Side chain replacements in an antibody Fv against TsaE

The target is TsaE, a tRNA threonylcarbamoyladenosine biosynthesis protein from Verrucomicrobiales. Whenever I describe binding, it is a prediction from a modeled interface, and neither structures nor outcomes are measured.

Target sequence: MQQLFPIEIHSAEAMKDFGSSLAKQLRSGDILALIGDLGAGKTQLTQGIASALGRTDAVTSPTFALVNEYKDCAPELIHFDWYRMERPEELLAIGWEDYLERDAILVIEWPDRFPEMIPAGSHCIHIEHLESGRRLSYAQA

Starting Fv: VH: QVQLVQSGAEVKKPGSSVKVSCKASGGTFTRNKLHWVRQAPGQGLEWIGRINPRSGRTNYNQKFKGRATITADKSTSTAYMELSSLRSEDTAVYYCARRGDERSNYLDYWGQGTLVTVSS VL: QIQLTQSPSSLSASVGDRVTITCSASSSDISIYWYQQKPGKAPKAWIYHNSNLASGVPSRFSGSGSGTDYTLTISSLQPEDFATYYCQQLDEEPSTFGGGTKVEIK

Predicted structure:
Amino acid sequence: MQQLFPIEIHSAEAMKDFGSSLAKQLRSGDILALIGDLGAGKTQLTQGIASALGRTDAVTSPTFALVNEYKDCAPELIHFDWYRMERPEELLAIGWEDYLERDAILVIEWPDRFPEMIPAGSHCIHIEHLESGRRLSYAQA
Amino acid sequence: QVQLVQSGAEVKKPGSSVKVSCKASGGTFTRNKLHWVRQAPGQGLEWIGRINPRSGRTNYNQKFKGRATITADKSTSTAYMELSSLRSEDTAVYYCARRGDERSNYLDYWGQGTLVTVSS
Amino acid sequence: QIQLTQSPSSLSASVGDRVTITCSASSSDISIYWYQQKPGKAPKAWIYHNSNLASGVPSRFSGSGSGTDYTLTISSLQPEDFATYYCQQLDEEPSTFGGGTKVEIK
Repeated sequence: MQQLFPIEIHSAEAMKDFGSSLAKQLRSGDILALIGDLGAGKTQLTQGIASALGRTDAVTSPTFALVNEYKDCAPELIHFDWYRMERPEELLAIGWEDYLERDAILVIEWPDRFPEMIPAGSHCIHIEHLESGRRLSYAQA
Repeated sequence: QVQLVQSGAEVKKPGSSVKVSCKASGGTFTRNKLHWVRQAPGQGLEWIGRINPRSGRTNYNQKFKGRATITADKSTSTAYMELSSLRSEDTAVYYCARRGDERSNYLDYWGQGTLVTVSS
Repeated sequence: QIQLTQSPSSLSASVGDRVTITCSASSSDISIYWYQQKPGKAPKAWIYHNSNLASGVPSRFSGSGSGTDYTLTISSLQPEDFATYYCQQLDEEPSTFGGGTKVEIK
């Protein structure tokens, strides 16, 4: 995991390709926390992961739905967006603890809304804007 | 490598209980859920339930609810399945099996099986 | 809960025959796992996610299916393939198995 970072990404296709490389490092029970501003490429990275796990349909951020379950992925991929949540109790109300029990990989957009809710051992990826592209860096929670 | 070693065969009377152990080695015990599956003589496979050793959370086949109890001891890397109010139809080989956390994620390592015979 | 119905329950075949085993699910678009079991032994994973071979499984085995219908096919049966094959779903709990298909020598 850490050996893939830091990396600079200069296109949407390269972001998806990097997502495919990340998928090879992920297993059931792994949590990926994507920290970056609007338009940083979080959903494109998630598309690359999902495609490598077997998804053929488009991936969109679940900003209003709060969670998308991609059961056609192997392992299953569960995609969260915490942006619109105001309090951690809302996360618990959608069954967050049950999702942590799933035989799945979890991907979280906007995890910095509730830093205290990020599970220990999560893979945190920081996506920074550059003049030309993005820089991705890694830290483990 | 990962190994699951189960306790030895047991002969039980109807109405009693049995507790089968499954000791894991060669991996990280809390990383993978453990499933219990049984097979009556000449019959197919039947899922009993599973435990997440990290959380202790369980889920059971409704057929066994109230009679089956699955537990895990992190300090010994051992899971247990206890079946109470035994009947002759509970005569079976009982397996523990680990769910893989890799992309293939099937039940990747199985114990050798424990024969439980219930006879009066 | 998801029911899995295997057919046939048993079959007899000769070495070299093409063999097809079916697994019908009560829910659509699930992931099916196949296991091979020989007498006195624990099951072994054989096919995962409908069509992918587990490590060490010979290429004469294939899996396919979508919707509610899934198959395991052996293109040219070999002596070591005589066993019982089970399908399983792990998409929802309780997990369920098919009733099994015993493949016997003719």

The site includes an acidic patch (E97, D98, E101, D103), a stretch from A23 to D30, and a loop from K71 to P75. Binder residues are marked HC or LC for heavy or light chain, and unmarked residues are the target's. Numbering runs sequentially along each chain. Each design is compared with the working design, meaning the best so far.

The first design makes the replacement HC N52S in CDR-H2, where the asparagine hydrogen bonds to E101 and rests against it. It scores below the starting Fv. No reliable pose emerges, so I can only infer that the shorter serine reaches E101 less well.

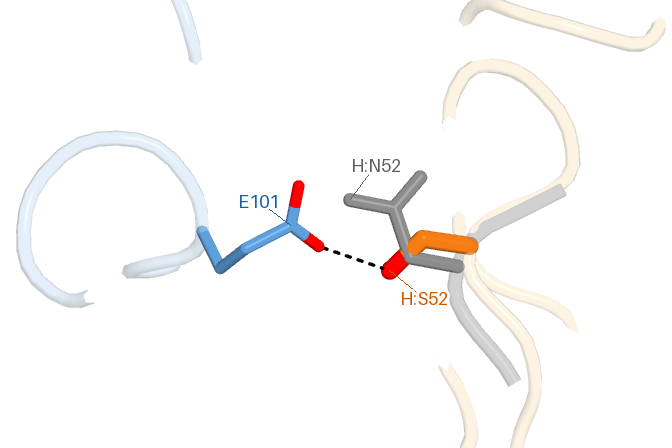
HC N52S beside E101, with the old side chain gray, the new one orange and the target blue. The close-ups each come from a single predicted structure, whose polar contacts are dashed; only those that persist from model to model count as bonds in the text.

Next is HC D101H in CDR-H3. The aspartate lies against R27, forms a salt bridge with it, and shares a backbone hydrogen bond with S28. Computed binding goes down sharply. The pose is uncertain, but a mostly neutral histidine would give up the charge pairing with R27.

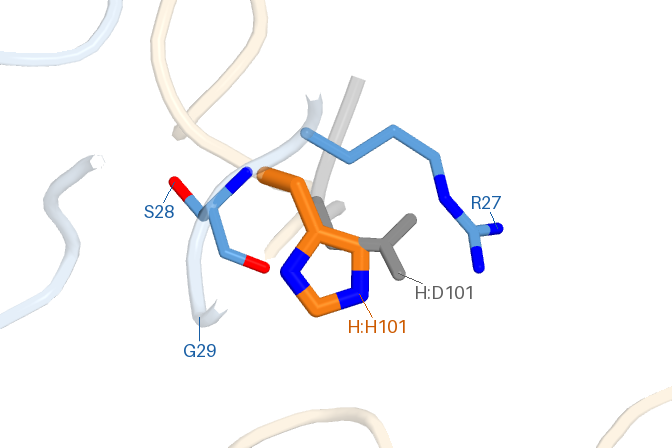
HC D101H overlaid on the earlier pose, with R27, S28 and G29.

HC K33I changes a CDR-H1 lysine that sits against D103 in a salt bridge and hydrogen bonds to the E101 backbone. This design scores far below the working design and cannot be placed with confidence. Isoleucine can make neither polar interaction, which probably accounts for the drop.

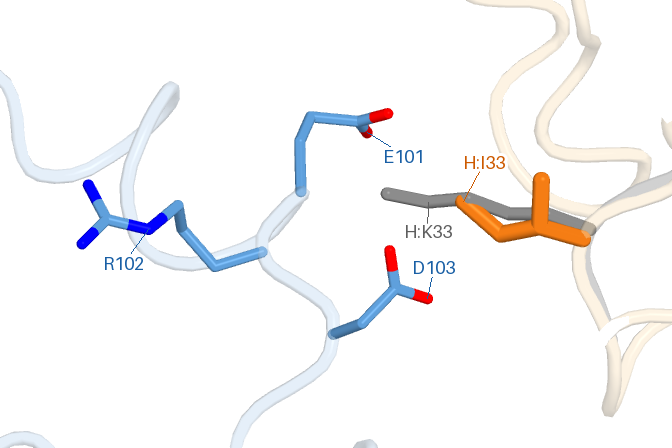
HC K33I overlaid on the earlier pose, with E101, R102 and D103.

In the same loop, HC R31T replaces an arginine that pairs with D30 and hydrogen bonds to the S28 backbone, while lying near the like charge of R27. Computed binding falls a long way, with no dependable pose. The two favorable contacts seem to outweigh any repulsion from R27.

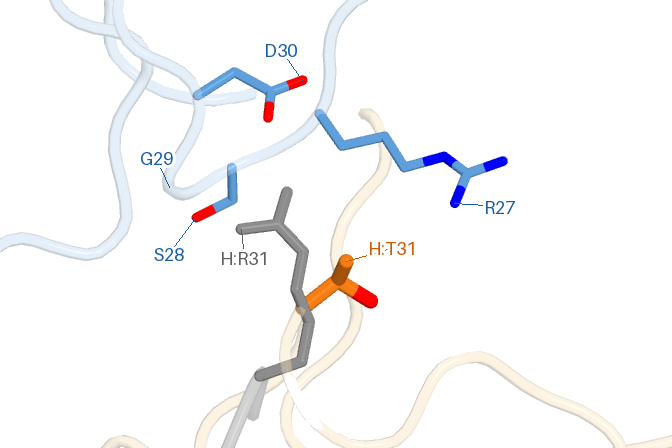
HC R31T with target residues R27 through D30.

The following design combines HC R31G with HC E102P. The arginine engages S28 and D30, while the CDR-H3 glutamate only grazes R27 and P75. The pair scores far below the working design, and its placement is unresolved. Losing the arginine could be enough, though proline may also distort CDR-H3.

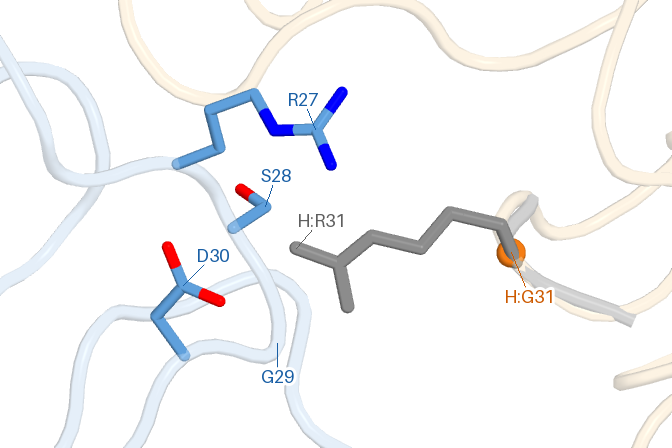
HC R31G overlaid on the earlier pose, with R27 through D30.

HC R99Y replaces the CDR-H3 arginine that leans on D103 and forms a second salt bridge to it. The result is a large fall in computed binding. There is no trustworthy pose, but tyrosine's bulk presumably cannot stand in for a positive charge.

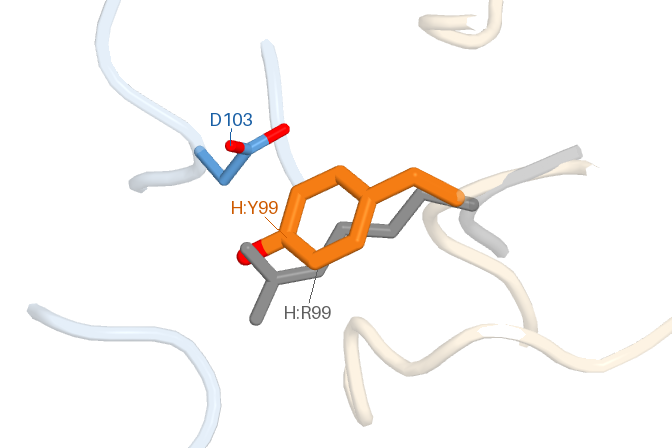
HC R99Y overlaid on the earlier pose, beside D103.

Over in CDR-L1, LC S31K changes a serine that has no consistent contact with the target. It scores far above the starting Fv and becomes the working design. The lysine hydrogen bonds to the backbone of K71 and C73 and rests on A74, while HC R103 gains a hydrogen bond to the A74 backbone. Lysine's length likely brings a donor to carbonyls that serine cannot reach.

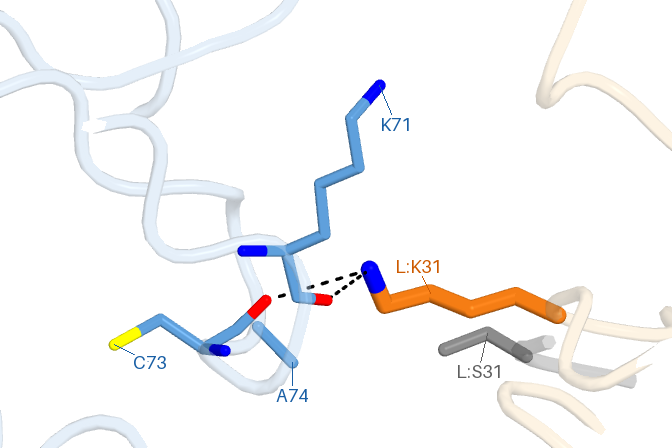
LC S31K with K71, C73 and A74.

With that lysine carried forward, HC R31Y again replaces the arginine that engages S28 and D30. Computed binding goes down steeply. The tyrosine finds no lasting contact, HC D101 stops resting against S28, and HC R103 loses its bond to A74. Since threonine and the glycine-containing pair also fare poorly, the position appears to need arginine's charge and reach.

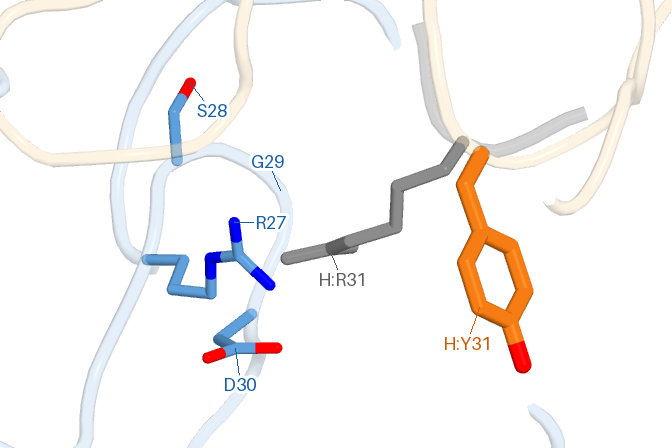
HC R31Y with R27 through D30.

HC R50E and HC S55R come together in CDR-H2. Both original residues contact E101, the arginine by a salt bridge and the serine by a hydrogen bond. The design lands far below the working design, without a reliable pose. A glutamate facing E101 probably repels it, and the new arginine may crowd the site, but the effects cannot be separated.

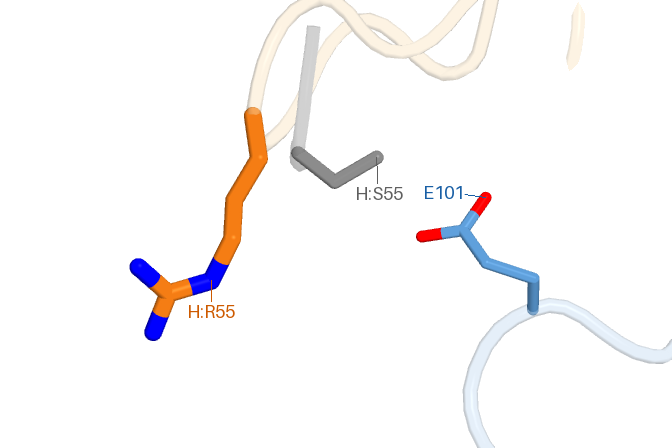
HC S55R overlaid on the earlier pose, beside E101.

HC D101G removes the side chain that pairs with R27 and now lies against both R27 and S28. Computed binding goes down. Glycine keeps the backbone hydrogen bond with S28, but the salt bridge disappears, as do the bonds from HC R31 to the S28 backbone and HC R57 to the E97 backbone. Glycine may preserve the backbone pairing more easily than bulky histidine, though neither supplies the negative charge.

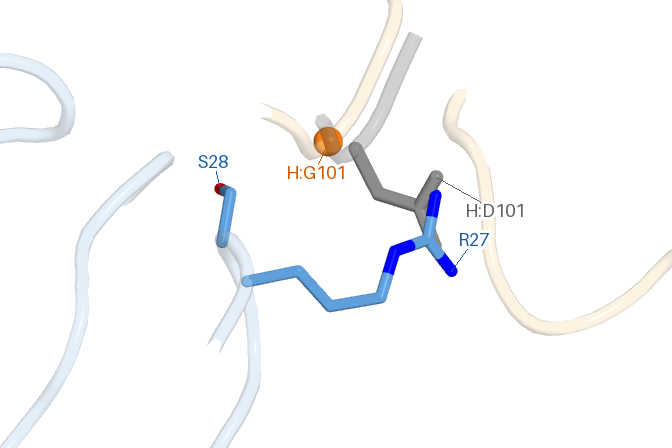
HC D101G with R27 and S28.

Further along CDR-H3, HC R103H replaces an arginine that hydrogen bonds to the backbone of A52 and A74 and touches L53. This scores above the working design and is kept. Histidine bonds instead to the backbone of A23 and L26 and nestles against L53 and P75. A compact polar ring plausibly suits this spot, where the arginine has no salt bridge to lose.

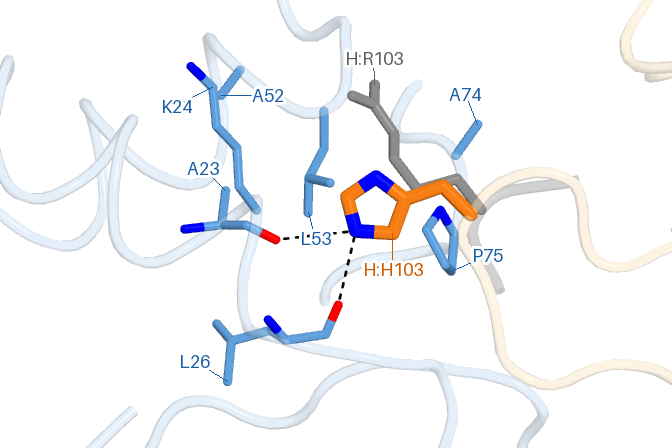
HC R103H among A23, L26, A52, L53, A74 and P75.

HC R99S puts a small polar residue in place of the arginine paired with D103. Computed binding drops heavily, and the model settles on no clear pose. Large and small neutral residues have now both done badly here, which points to the charge as the important feature.

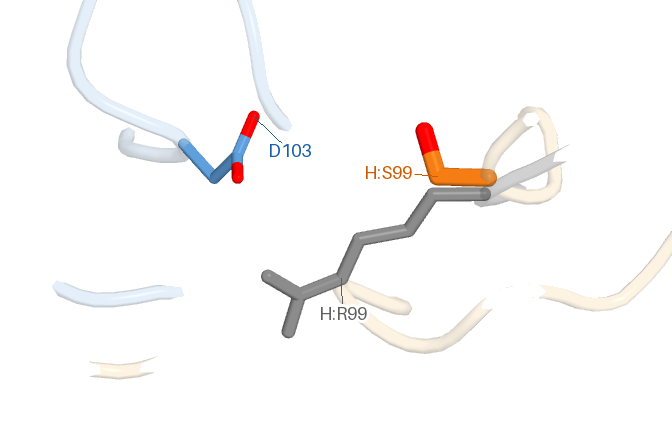
HC R99S beside D103.

LC K31F exchanges the lysine that bonds to the K71 and C73 backbone and rests on A74. It scores far below the working design. Phenylalanine still touches A74 but makes neither hydrogen bond, suggesting that the lysine's value lies mainly in its amino group.

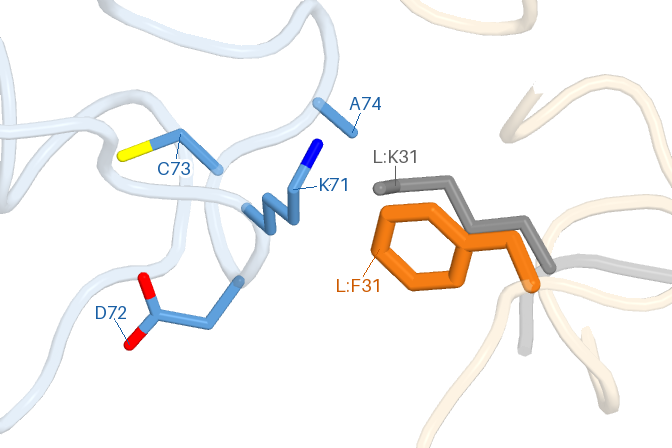
LC K31F with K71 through A74.

Another design pairs HC L34I with HC E102D. The CDR-H1 leucine has no regular target contact, and the glutamate just brushes P75. Computed binding goes up, so both replacements join the working design. The isoleucine likewise makes no steady contact, and the aspartate only skims R27 and P75. The contacts do not explain the gain, and neither replacement can be credited alone.

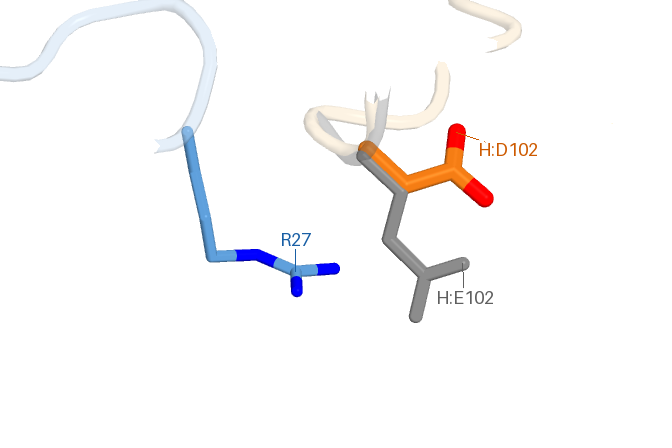
HC E102D beside R27.

HC N105Y changes a CDR-H3 asparagine in light contact with S28, P75 and D103. This design scores far below the working design. Its pose is uncertain, but tyrosine may be too large for a space bordered by three target loops.

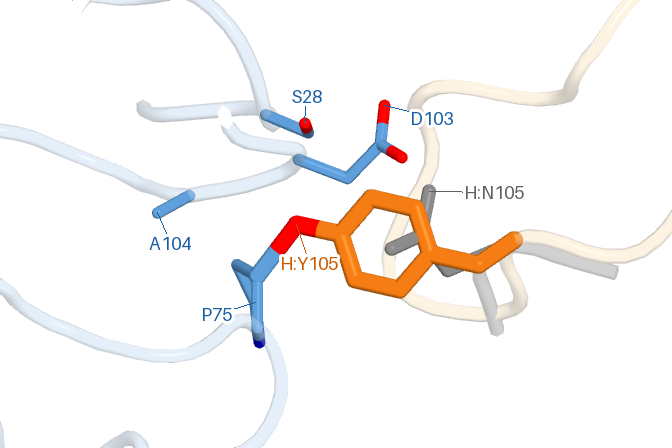
HC N105Y with S28, P75, D103 and A104.

The best design overall carries LC S31K, HC R103H, HC L34I and HC E102D, and its computed binding is far above that of the starting Fv.

Final Fv: VH: QVQLVQSGAEVKKPGSSVKVSCKASGGTFTRNKIHWVRQAPGQGLEWIGRINPRSGRTNYNQKFKGRATITADKSTSTAYMELSSLRSEDTAVYYCARRGDDHSNYLDYWGQGTLVTVSS VL: QIQLTQSPSSLSASVGDRVTITCSASSSDIKIYWYQQKPGKAPKAWIYHNSNLASGVPSRFSGSGSGTDYTLTISSLQPEDFATYYCQQLDEEPSTFGGGTKVEIK

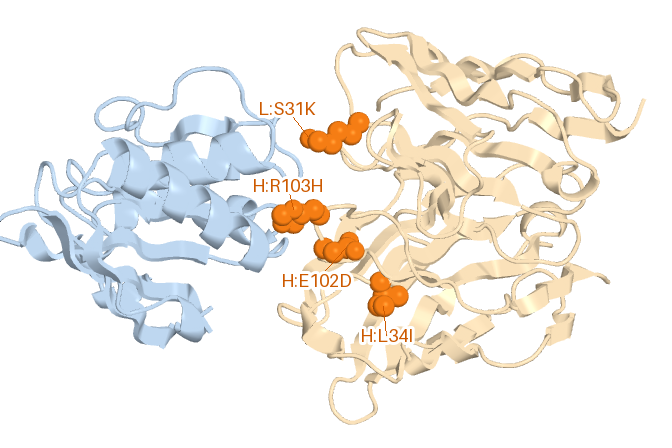
The final complex, with the target pale blue, the binder pale orange and side chains that differ from the start as orange spheres.

For this target, the predictions favor positive side chains facing the acidic patch: HC K33 and HC R99 at D103, HC R50 at E101 and, judging from contacts alone, HC R57 at D98. HC N52 and HC S55 add hydrogen bonds to E101. The neighboring loop calls for both charges, with HC R31 meeting D30 and HC D101 meeting R27.

Where the target offers backbone, the predictions favor donors of suitable reach: a long lysine at LC 31 for K71 and C73, and a compact histidine at HC 103 for A23 and L26, with LC H49 resting on A74 nearby. They argue against neutralizing the salt bridges, substituting hydrophobic bulk for hydrogen bond donors, putting a large ring at HC 105 and, less certainly, placing an acid opposite E101.